Mutating a nanobody against a bacterial heme oxygenase

The target was a heme oxygenase from Alphaproteobacteria, a member of the enzyme family that breaks down heme. The site facing the nanobody was built mostly from helices, with a loop along one edge, and it mixed hydrophobic surface with polar and charged groups.

Target sequence: MRTATAAHHDRVDAVFSRADLANRDHYARFLQAQAGAYLPVEAALERAGAARLVPDWEARRRSHRLRADLAALGIAVPDDGADIAFDDDAAVLGGVYVLEGSRLGGAMLARGVPAAFPKSFLTPDQSASWRHLLDLLEHKVIGPAERSSAIESASRVFLLFESNGLRYLRAD

Starting nanobody sequence: QLQLVESGGGLVQAGGSLRLSCTASGSSYYMGWFRQGPGKEREFVAVINLANGSTYYVDSVKGRFTISRDNAKNTLYLQMNSLKSEDTAVYYCAAISLFGNADPYWGKGTRVTVSS

The predicted pose of the binder on its target:
Amino acid sequence: MRTATAAHHDRVDAVFSRADLANRDHYARFLQAQAGAYLPVEAALERAGAARLVPDWEARRRSHRLRADLAALGIAVPDDGADIAFDDDAAVLGGVYVLEGSRLGGAMLARGVPAAFPKSFLTPDQSASWRHLLDLLEHKVIGPAERSSAIESASRVFLLFESNGLRYLRAD
Amino acid sequence: QLQLVESGGGLVQAGGSLRLSCTASGSSYYMGWFRQGPGKEREFVAVINLANGSTYYVDSVKGRFTISRDNAKNTLYLQMNSLKSEDTAVYYCAAISLFGNADPYWGKGTRVTVSS
């Protein structure tokens, strides 16, 4: 999974690193870019059965935190209705992999974000385990077809983050 | 894979100074310093965004510590002034990704002991 999507997440990192997280306008656009992908992806994962597949799914959800932070900044939530769906269990797990893969990096950087900024999205509860998610993937994504489905799904989710990042995080 | 090697740790009197170095075989868009005191979890100290030069510090070190990068030497620095006993820890260099993976790249650490 990690190696198969490396080029995708490297591009997304490049785009999102344009933001100075200590600048309020940059931080607001950073969260808007996140919301444009995170919110529709999380909703589609739930519709496709993420709560059934991932035992601690409720602890991993962060959409409510992202919506709260945007509301505190006075920013309208993007409502672009991204057309993303997950057709099988392996595809769902591929999408969850992407959403959860940013948790630790975001939490590490949140300590540097000004205390006055709303940062509930970057500082979620510590209950979700990355290792447990990786173990779940190893047990559920066992055949070539399932691995291919998970990788394709993860790649689609990374492309949605990149697209929203390019939309909201201009290189200026 | 990105390789990180810290140096510059040692024993120093309270009020003294040290400069930590981290030599990297490559970089990430966020490079930083973390520390782990005895029996504690690793905690954030400072990070620099190499895309735009922005720096971020934990409140307890603001005004005392300075993070910087020498691009010509591919070396990250942490200048530590006015050291206090609570700064005693193993200091780790890290490369941080927002989307790359859950496990950041870490160095092996360098020990700093601040005596009173």
């Amino acid at each position: 999974m990690r190696t198969a999507t490396a080029a995708h997440h490297d591009r997304v990192d490049a785009v999102f690193s344009r933001a100075d997280l200590a600048n309020r306008d940059h931080y607001a656009r950073f969260l808007q870019a996140q919301a444009g992908a995170y919110l529709p992806v999380e909703a589609a994962l739930e519709r496709a059965g993420a709560a059934r597949l991932v035992p601690d799914w409720e602890a991993r959800r962060r959409s409510h935190r992202l919506r709260a932070d945007l509301a505190a900044l006075g920013i309208a939530v993007p409502d672009d209705g991204a057309d993303i769906a997950f057709d099988d269990d392996a595809a769902v797990l591929g999408g969850v992999y992407v959403l959860e893969g940013s948790r630790l990096g975001g939490a590490m950087l949140a300590r540097g974000v000004p205390a006055a900024f709303p940062k509930s999205f970057l500082t979620p509860d510590q209950s979700a385990s990355w290792r447990h998610l990786l173990d779940l993937l190893e047990h559920k994504v066992i055949g070539p077809a399932e691995r291919s489905s998970a990788i394709e799904s993860a790649s689609r989710v990374f492309l949605l983050f990149e697209s929203n990042g390019l939309r909201y995080l201009r290189a200026d | 894979q990105l390789q990180l090697v810290e140096s510059g740790g040692g024993l120093v009197q309270a009020g003294g100074s040290l400069r930590l170095s981290c030599t990297a075989s490559g970089s990430s868009y966020y490079m930083g310093w973390f520390r782990q005191g005895p029996g504690k979890e690793r905690e954030f100290v400072a990070v620099i965004n190499l895309a735009n030069g922005s720096t971020y510090y934990v409140d307890s070190v603001k005004g005392r510590f300075t993070i910087s990068r020498d691009n010509a030497k591919n070396t990250l620095y942490l200048q530590m002034n006015s050291l206090k006993s609570e700064d005693t820890a193993v200091y780790y260099c890290a490369a941080i990704s927002l989307f790359g993976n859950a496990d950041p790249y870490w160095g092996k650490g360098t020990r700093v002991t601040v005596s009173s």

All structures and binding effects here were computed, not measured, and may be mistaken. Residues are numbered sequentially along each chain, not by an antibody scheme.

In the starting model, binder L98 and F99 lay against target F16, and their backbones hydrogen-bonded to target D13. Binder Y29 covered target D13, A14 and S17, while several other binder side chains gathered around target M108 and L109. A script chose the mutations, and each variant was compared with the current lead, the best design up to that point.

The first variant combined Y29L, S54N and I96E, and was predicted to perform far worse than the starting design. It could not be placed reliably on the target. Binder I96 had rested on target G105, M108 and L109, where burying a charge would plausibly be costly, but the mutations were not tested separately.

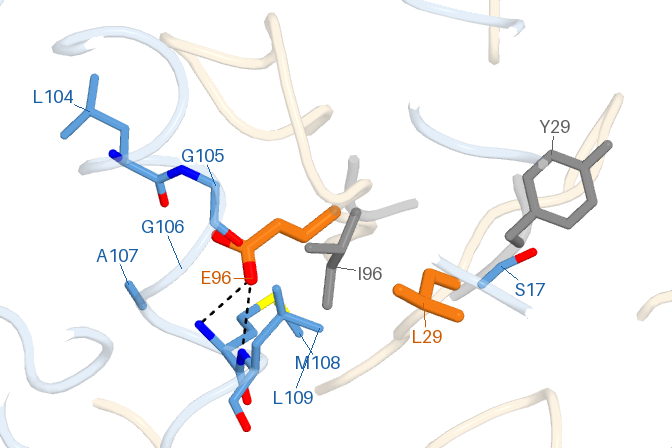
I96E and Y29L near target S17, M108 and L109, with old side chains in gray, new ones in orange and target residues in blue. Only one of the repeated predictions is pictured each time, with dashes for its possible hydrogen bonds; the text counts only contacts that most of the models share.

Together, N49Y, F99L and N101H greatly weakened the predicted interaction. Binder N49 had hydrogen-bonded to the backbone of target S17, binder N101 to target R2, and binder F99 had nestled among target V12, F16 and F161. With no dependable model of the new complex, it was unclear which contacts survived.

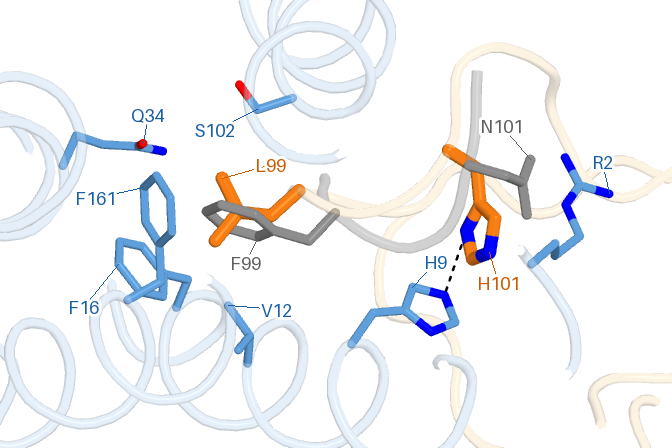
F99L and N101H beside target R2, V12, F16 and F161.

For A102G, the prediction was favorable, and this variant became the current lead. The alanine had touched target W130. Glycine instead formed a backbone-to-backbone hydrogen bond with target G101, while binder N101 took up the contact with the tryptophan. Removing the methyl group may have let the loop settle closer to the helix.

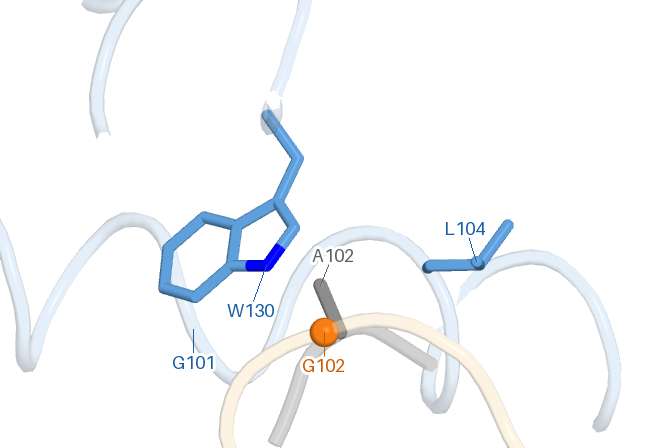
A102G with target G101, L104 and W130.

The combination of S54N, N101G and P104A was computed to be detrimental relative to the current lead. Binder N101 had packed against target R2, Y97 and W130, whereas glycine only grazed the aromatic pair. The other mutated positions loosened their hold on target D20, L104 and M108, so no single mutation could be blamed.

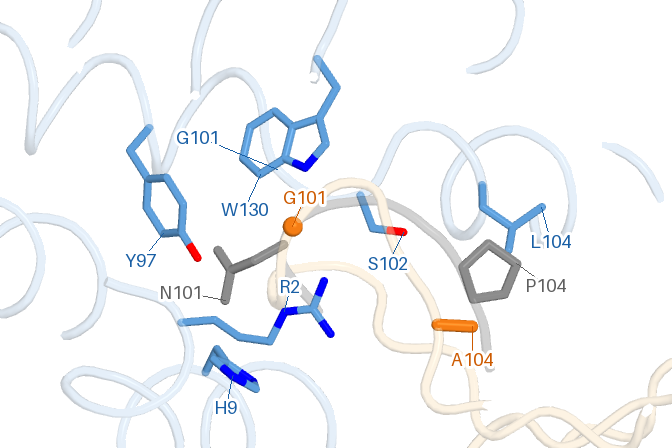
N101G and P104A near target R2, Y97, L104 and W130.

Following N52G, the nanobody was expected to bind far less tightly. The asparagine's hydrogen bond to the backbone of target R18 vanished, as did the bond from binder N49 to the backbone of target S17, and binder Y29 moved off target A14 and S17. The asparagine probably helped hold its neighbors in register.

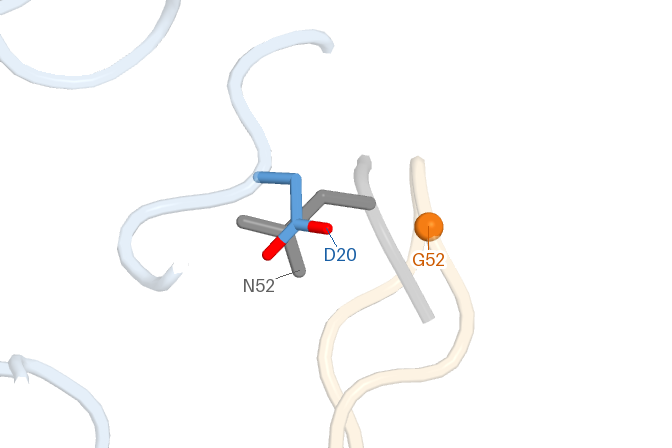
N52G beside target D20, with the old binder laid onto the new pose.

The Y29G mutation badly hurt predicted binding. The tyrosine had spread over target D13, A14 and S17, and glycine hardly reached this surface. Losing the ring's broad contact was the simplest explanation, though glycine may also have made the loop more flexible.

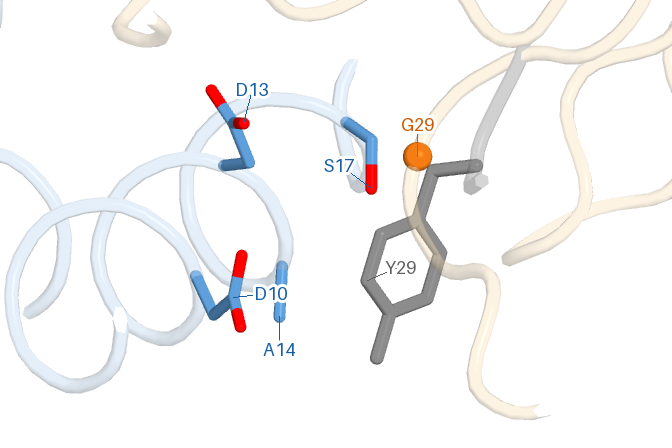
Y29G with target D10, D13, A14 and S17.

A variant carrying Y29Q, S54R and F99R performed far worse than the current lead in the prediction, and yielded no trustworthy bound arrangement. It removed the ring at binder position 29 and put a charge where binder F99 had met hydrophobic target residues. Either could have contributed, as could the arginine at binder position 54.

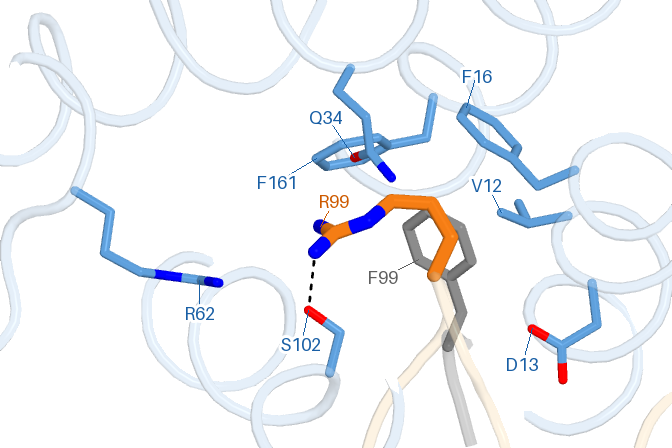
F99R among target V12, D13, F16 and F161.

L98I, N101P and P104A sharply weakened the modelled interaction. Isoleucine kept the backbone bond to target D13 but no longer reached target F30. Proline gave up target Y97 and W130, alanine made no lasting contact, and binder Y56 lost its hydrogen bonds. The cost may have been spread across these changes.

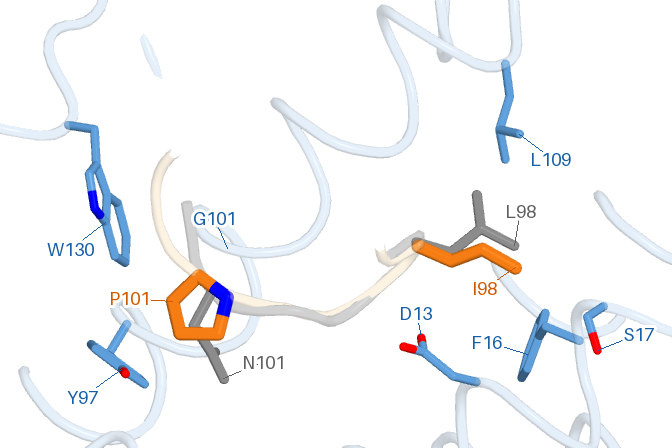
L98I and N101P near target D13, F16, Y97 and W130.

For Y30V, the prediction was unfavorable. The tyrosine had leaned on target L109, while valine, presumably too short, found no stable partner. Binder N52 and Y56 also lost their hydrogen bonds to the target, suggesting that the ring supported the interface around it.

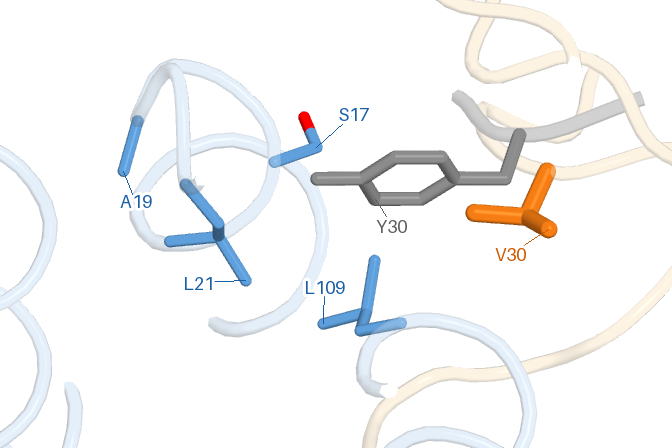
Y30V with target S17, A19, L21 and L109.

At the same position, Y30R was computed to be strongly detrimental. Arginine did reach target L21 and L109, and it hydrogen-bonded to the backbone of target A19. However, binder Y56 lost its bonds to target D20 and L21, and binder S97 its bond to target D13. The local gains apparently came at the expense of the wider fit.

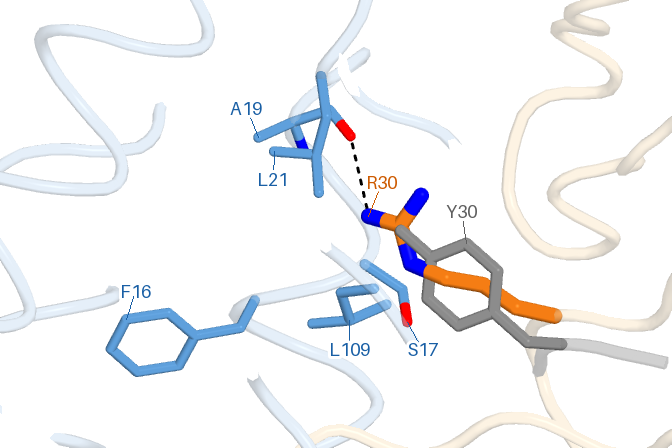
Y30R with target F16, A19, L21 and L109.

With Y56H, the nanobody was expected to bind less tightly. Tyrosine had hydrogen-bonded to target D20 and the backbone of target L21, and had packed against target A22 and G112. Histidine kept only the contact with target G112, so it seemed to cover too little of this patch.

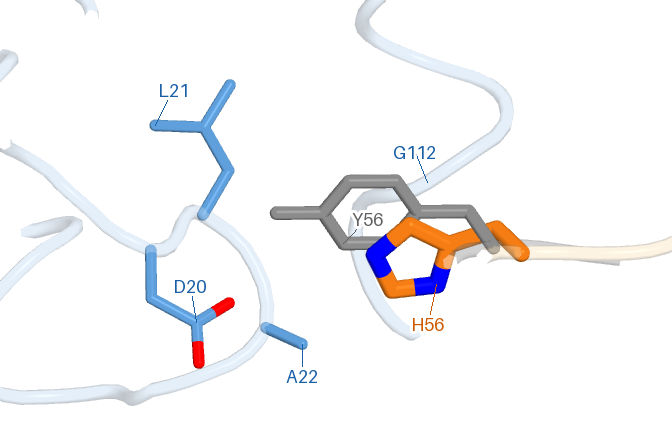
Y56H beside target D20, L21, A22 and G112.

The set S97T, G100N and G102L hurt predicted binding severely. Threonine kept the hydrogen bond to target D13, and the asparagine's backbone bonded there too. Leucine contacted target H9, Y97, G101 and W130 but lacked glycine's backbone bond. The whole nanobody shifted, perhaps to accommodate the added bulk, and binder Y29 slid from its usual patch onto target R18, A19 and D20.

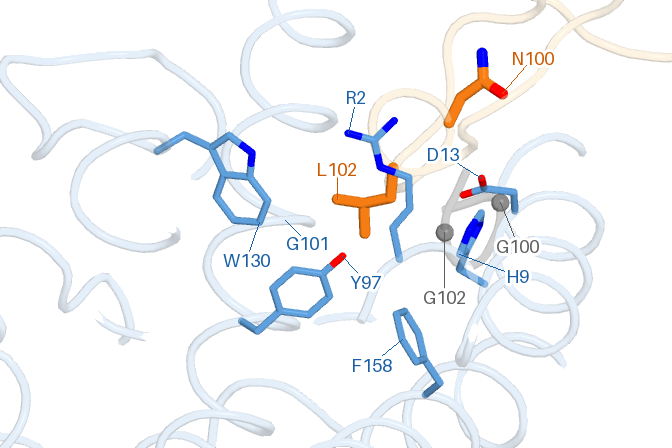
G102L and G100N near target H9, D13, Y97 and W130, with the old binder laid onto the new pose.

The variant with S97Y, N101Q and D103E was predicted to perform better than the current lead, and replaced it, carrying A102G along. Glutamine, a methylene longer than asparagine, hydrogen-bonded to target R2 and H9, and its backbone paired with that of target G101. The new tyrosine traded serine's hydrogen bond with target D13 for packing, and glutamate stayed against target L104. The glutamine's reach was a plausible contributor, although no variant isolated it.

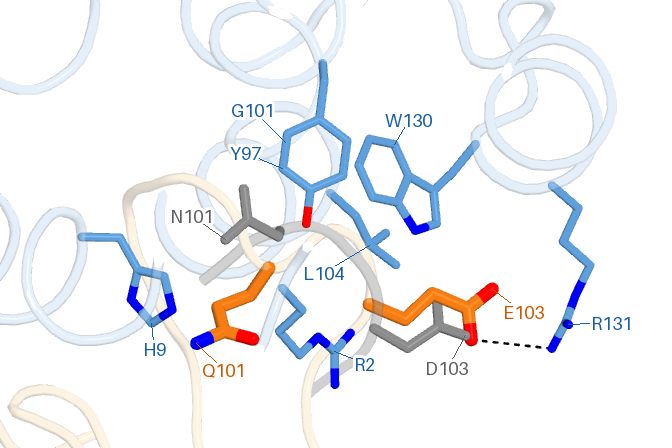
N101Q and D103E near target R2, H9, G101 and L104.

Adding A51N, Y56L and P104A strengthened the predicted interaction, and all three were carried into the current lead. Where binder A51 had simply touched target S17, asparagine hydrogen-bonded to it and to the backbone of target A14. Leucine gave up tyrosine's hydrogen bonds but covered target L21, A22 and G112, more of the patch than histidine had managed. Binder A104 kept proline's contact with target M108. P104A had also appeared in two losing variants, a reminder that a group's outcome says little about any one member.

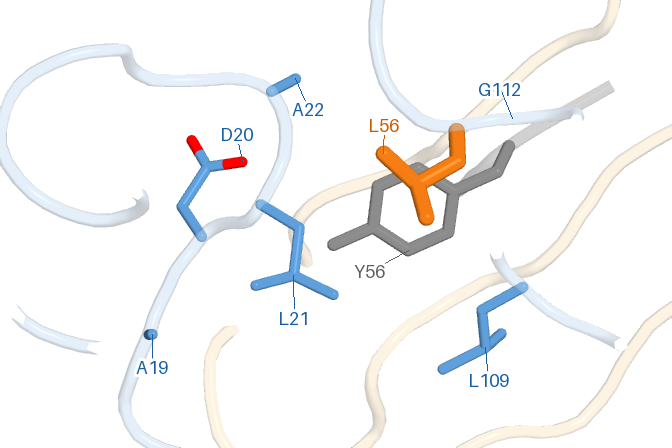
Y56L beside target D20, L21, A22 and G112.

For Y29G, L98I and Q101P together, the prediction was highly unfavorable. Glycine again left target A14 and S17 without the ring, and isoleucine lost target L109. Proline, which has no backbone NH, lost glutamine's bonds to target Y97 and G101, and the salt bridge between binder E103 and target R2 also disappeared. Y29G had been very damaging alone, so the share of the others remained uncertain.

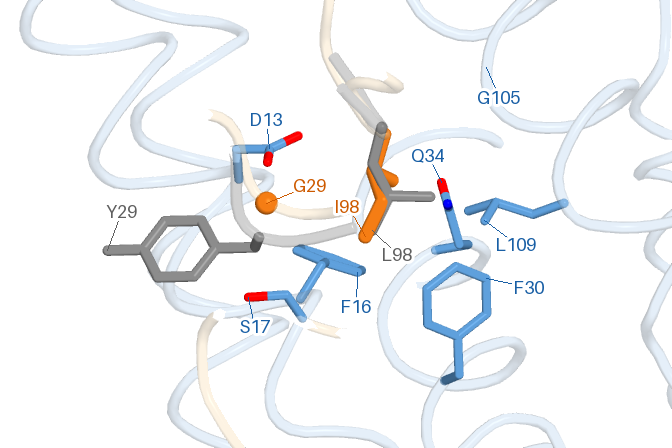
L98I and Y29G near target D13, F16, S17 and F30.

S54I was computed to be detrimental relative to the current lead. Both side chains lay against target D20, but with isoleucine present, binder N51 lost its hydrogen bond and packing with target S17. A bulky hydrophobic group probably suited this charged spot poorly and disturbed its own loop.

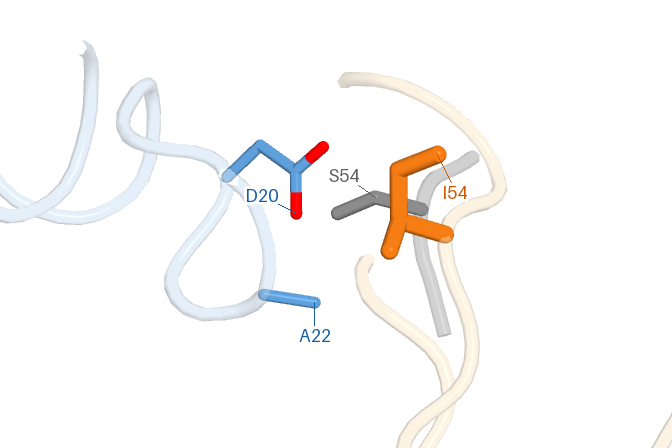
S54I with target D20 and A22.

Following Y30F, F99N and G102M, the nanobody was expected to bind far less tightly, and no credible complex emerged. Binder F99 had been surrounded by target V12, F16, S102, F158 and F161, a mostly hydrophobic pocket that asparagine would be unlikely to fill. Added bulk at binder position 102 or the missing hydroxyl at position 30 could also have mattered.

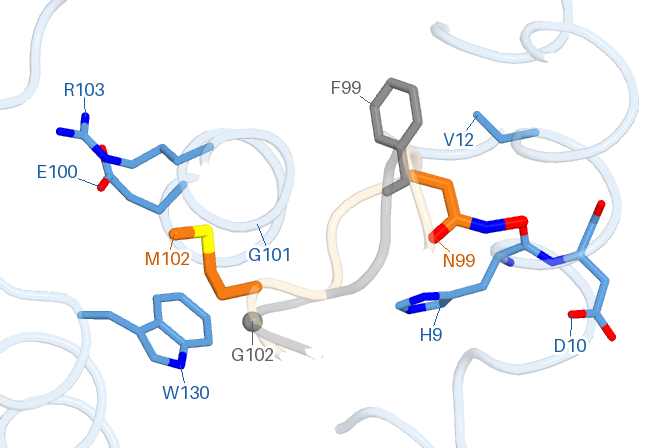
F99N and G102M near target H9, V12, G101 and W130.

The best design overall carried A51N, Y56L, S97Y, N101Q, A102G, D103E and P104A. It was predicted to bind far better than the starting nanobody, and its interface was modelled with confidence.

Final nanobody sequence: QLQLVESGGGLVQAGGSLRLSCTASGSSYYMGWFRQGPGKEREFVAVINLNNGSTLYVDSVKGRFTISRDNAKNTLYLQMNSLKSEDTAVYYCAAIYLFGQGEAYWGKGTRVTVSS

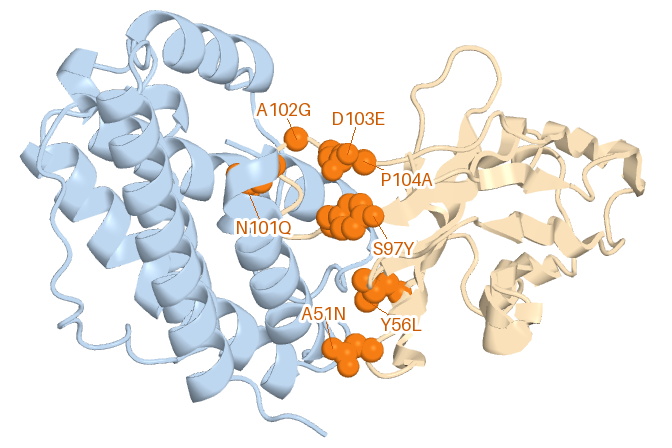
The final complex, with the target in pale blue, the binder in pale orange and side chains that differ from the start as orange spheres.

Against this target, the predictions favored a hydrophobic center. Binder L98 and F99 filled the region around target F16 while their backbones bonded to target D13, and binder F34, F44, V47, I96 and W106 enclosed target M108 and L109. Every variant that replaced binder I96, L98 or F99 fared far worse, though always alongside other mutations. Nearby, the favored binder loop had glutamine at 101 reaching toward target H9 and Y97, glycine at 102, and glutamate at 103 paired with target R2. Of these, only the glycine was shown to help the prediction on its own.

Along the target stretch from D13 to A22, the predictions favored binder tyrosines at 29 and 30, asparagines at 49, 51 and 52 to bond with the target backbone, a small serine at 54, and a side chain such as leucine at 56 to cover the loop. They argued against shrinking those tyrosines, removing binder N52, or placing isoleucine at 54 or histidine at 56. More tentatively, they argued against charged or polar residues in the hydrophobic center, proline at binder position 101 and bulk at 102.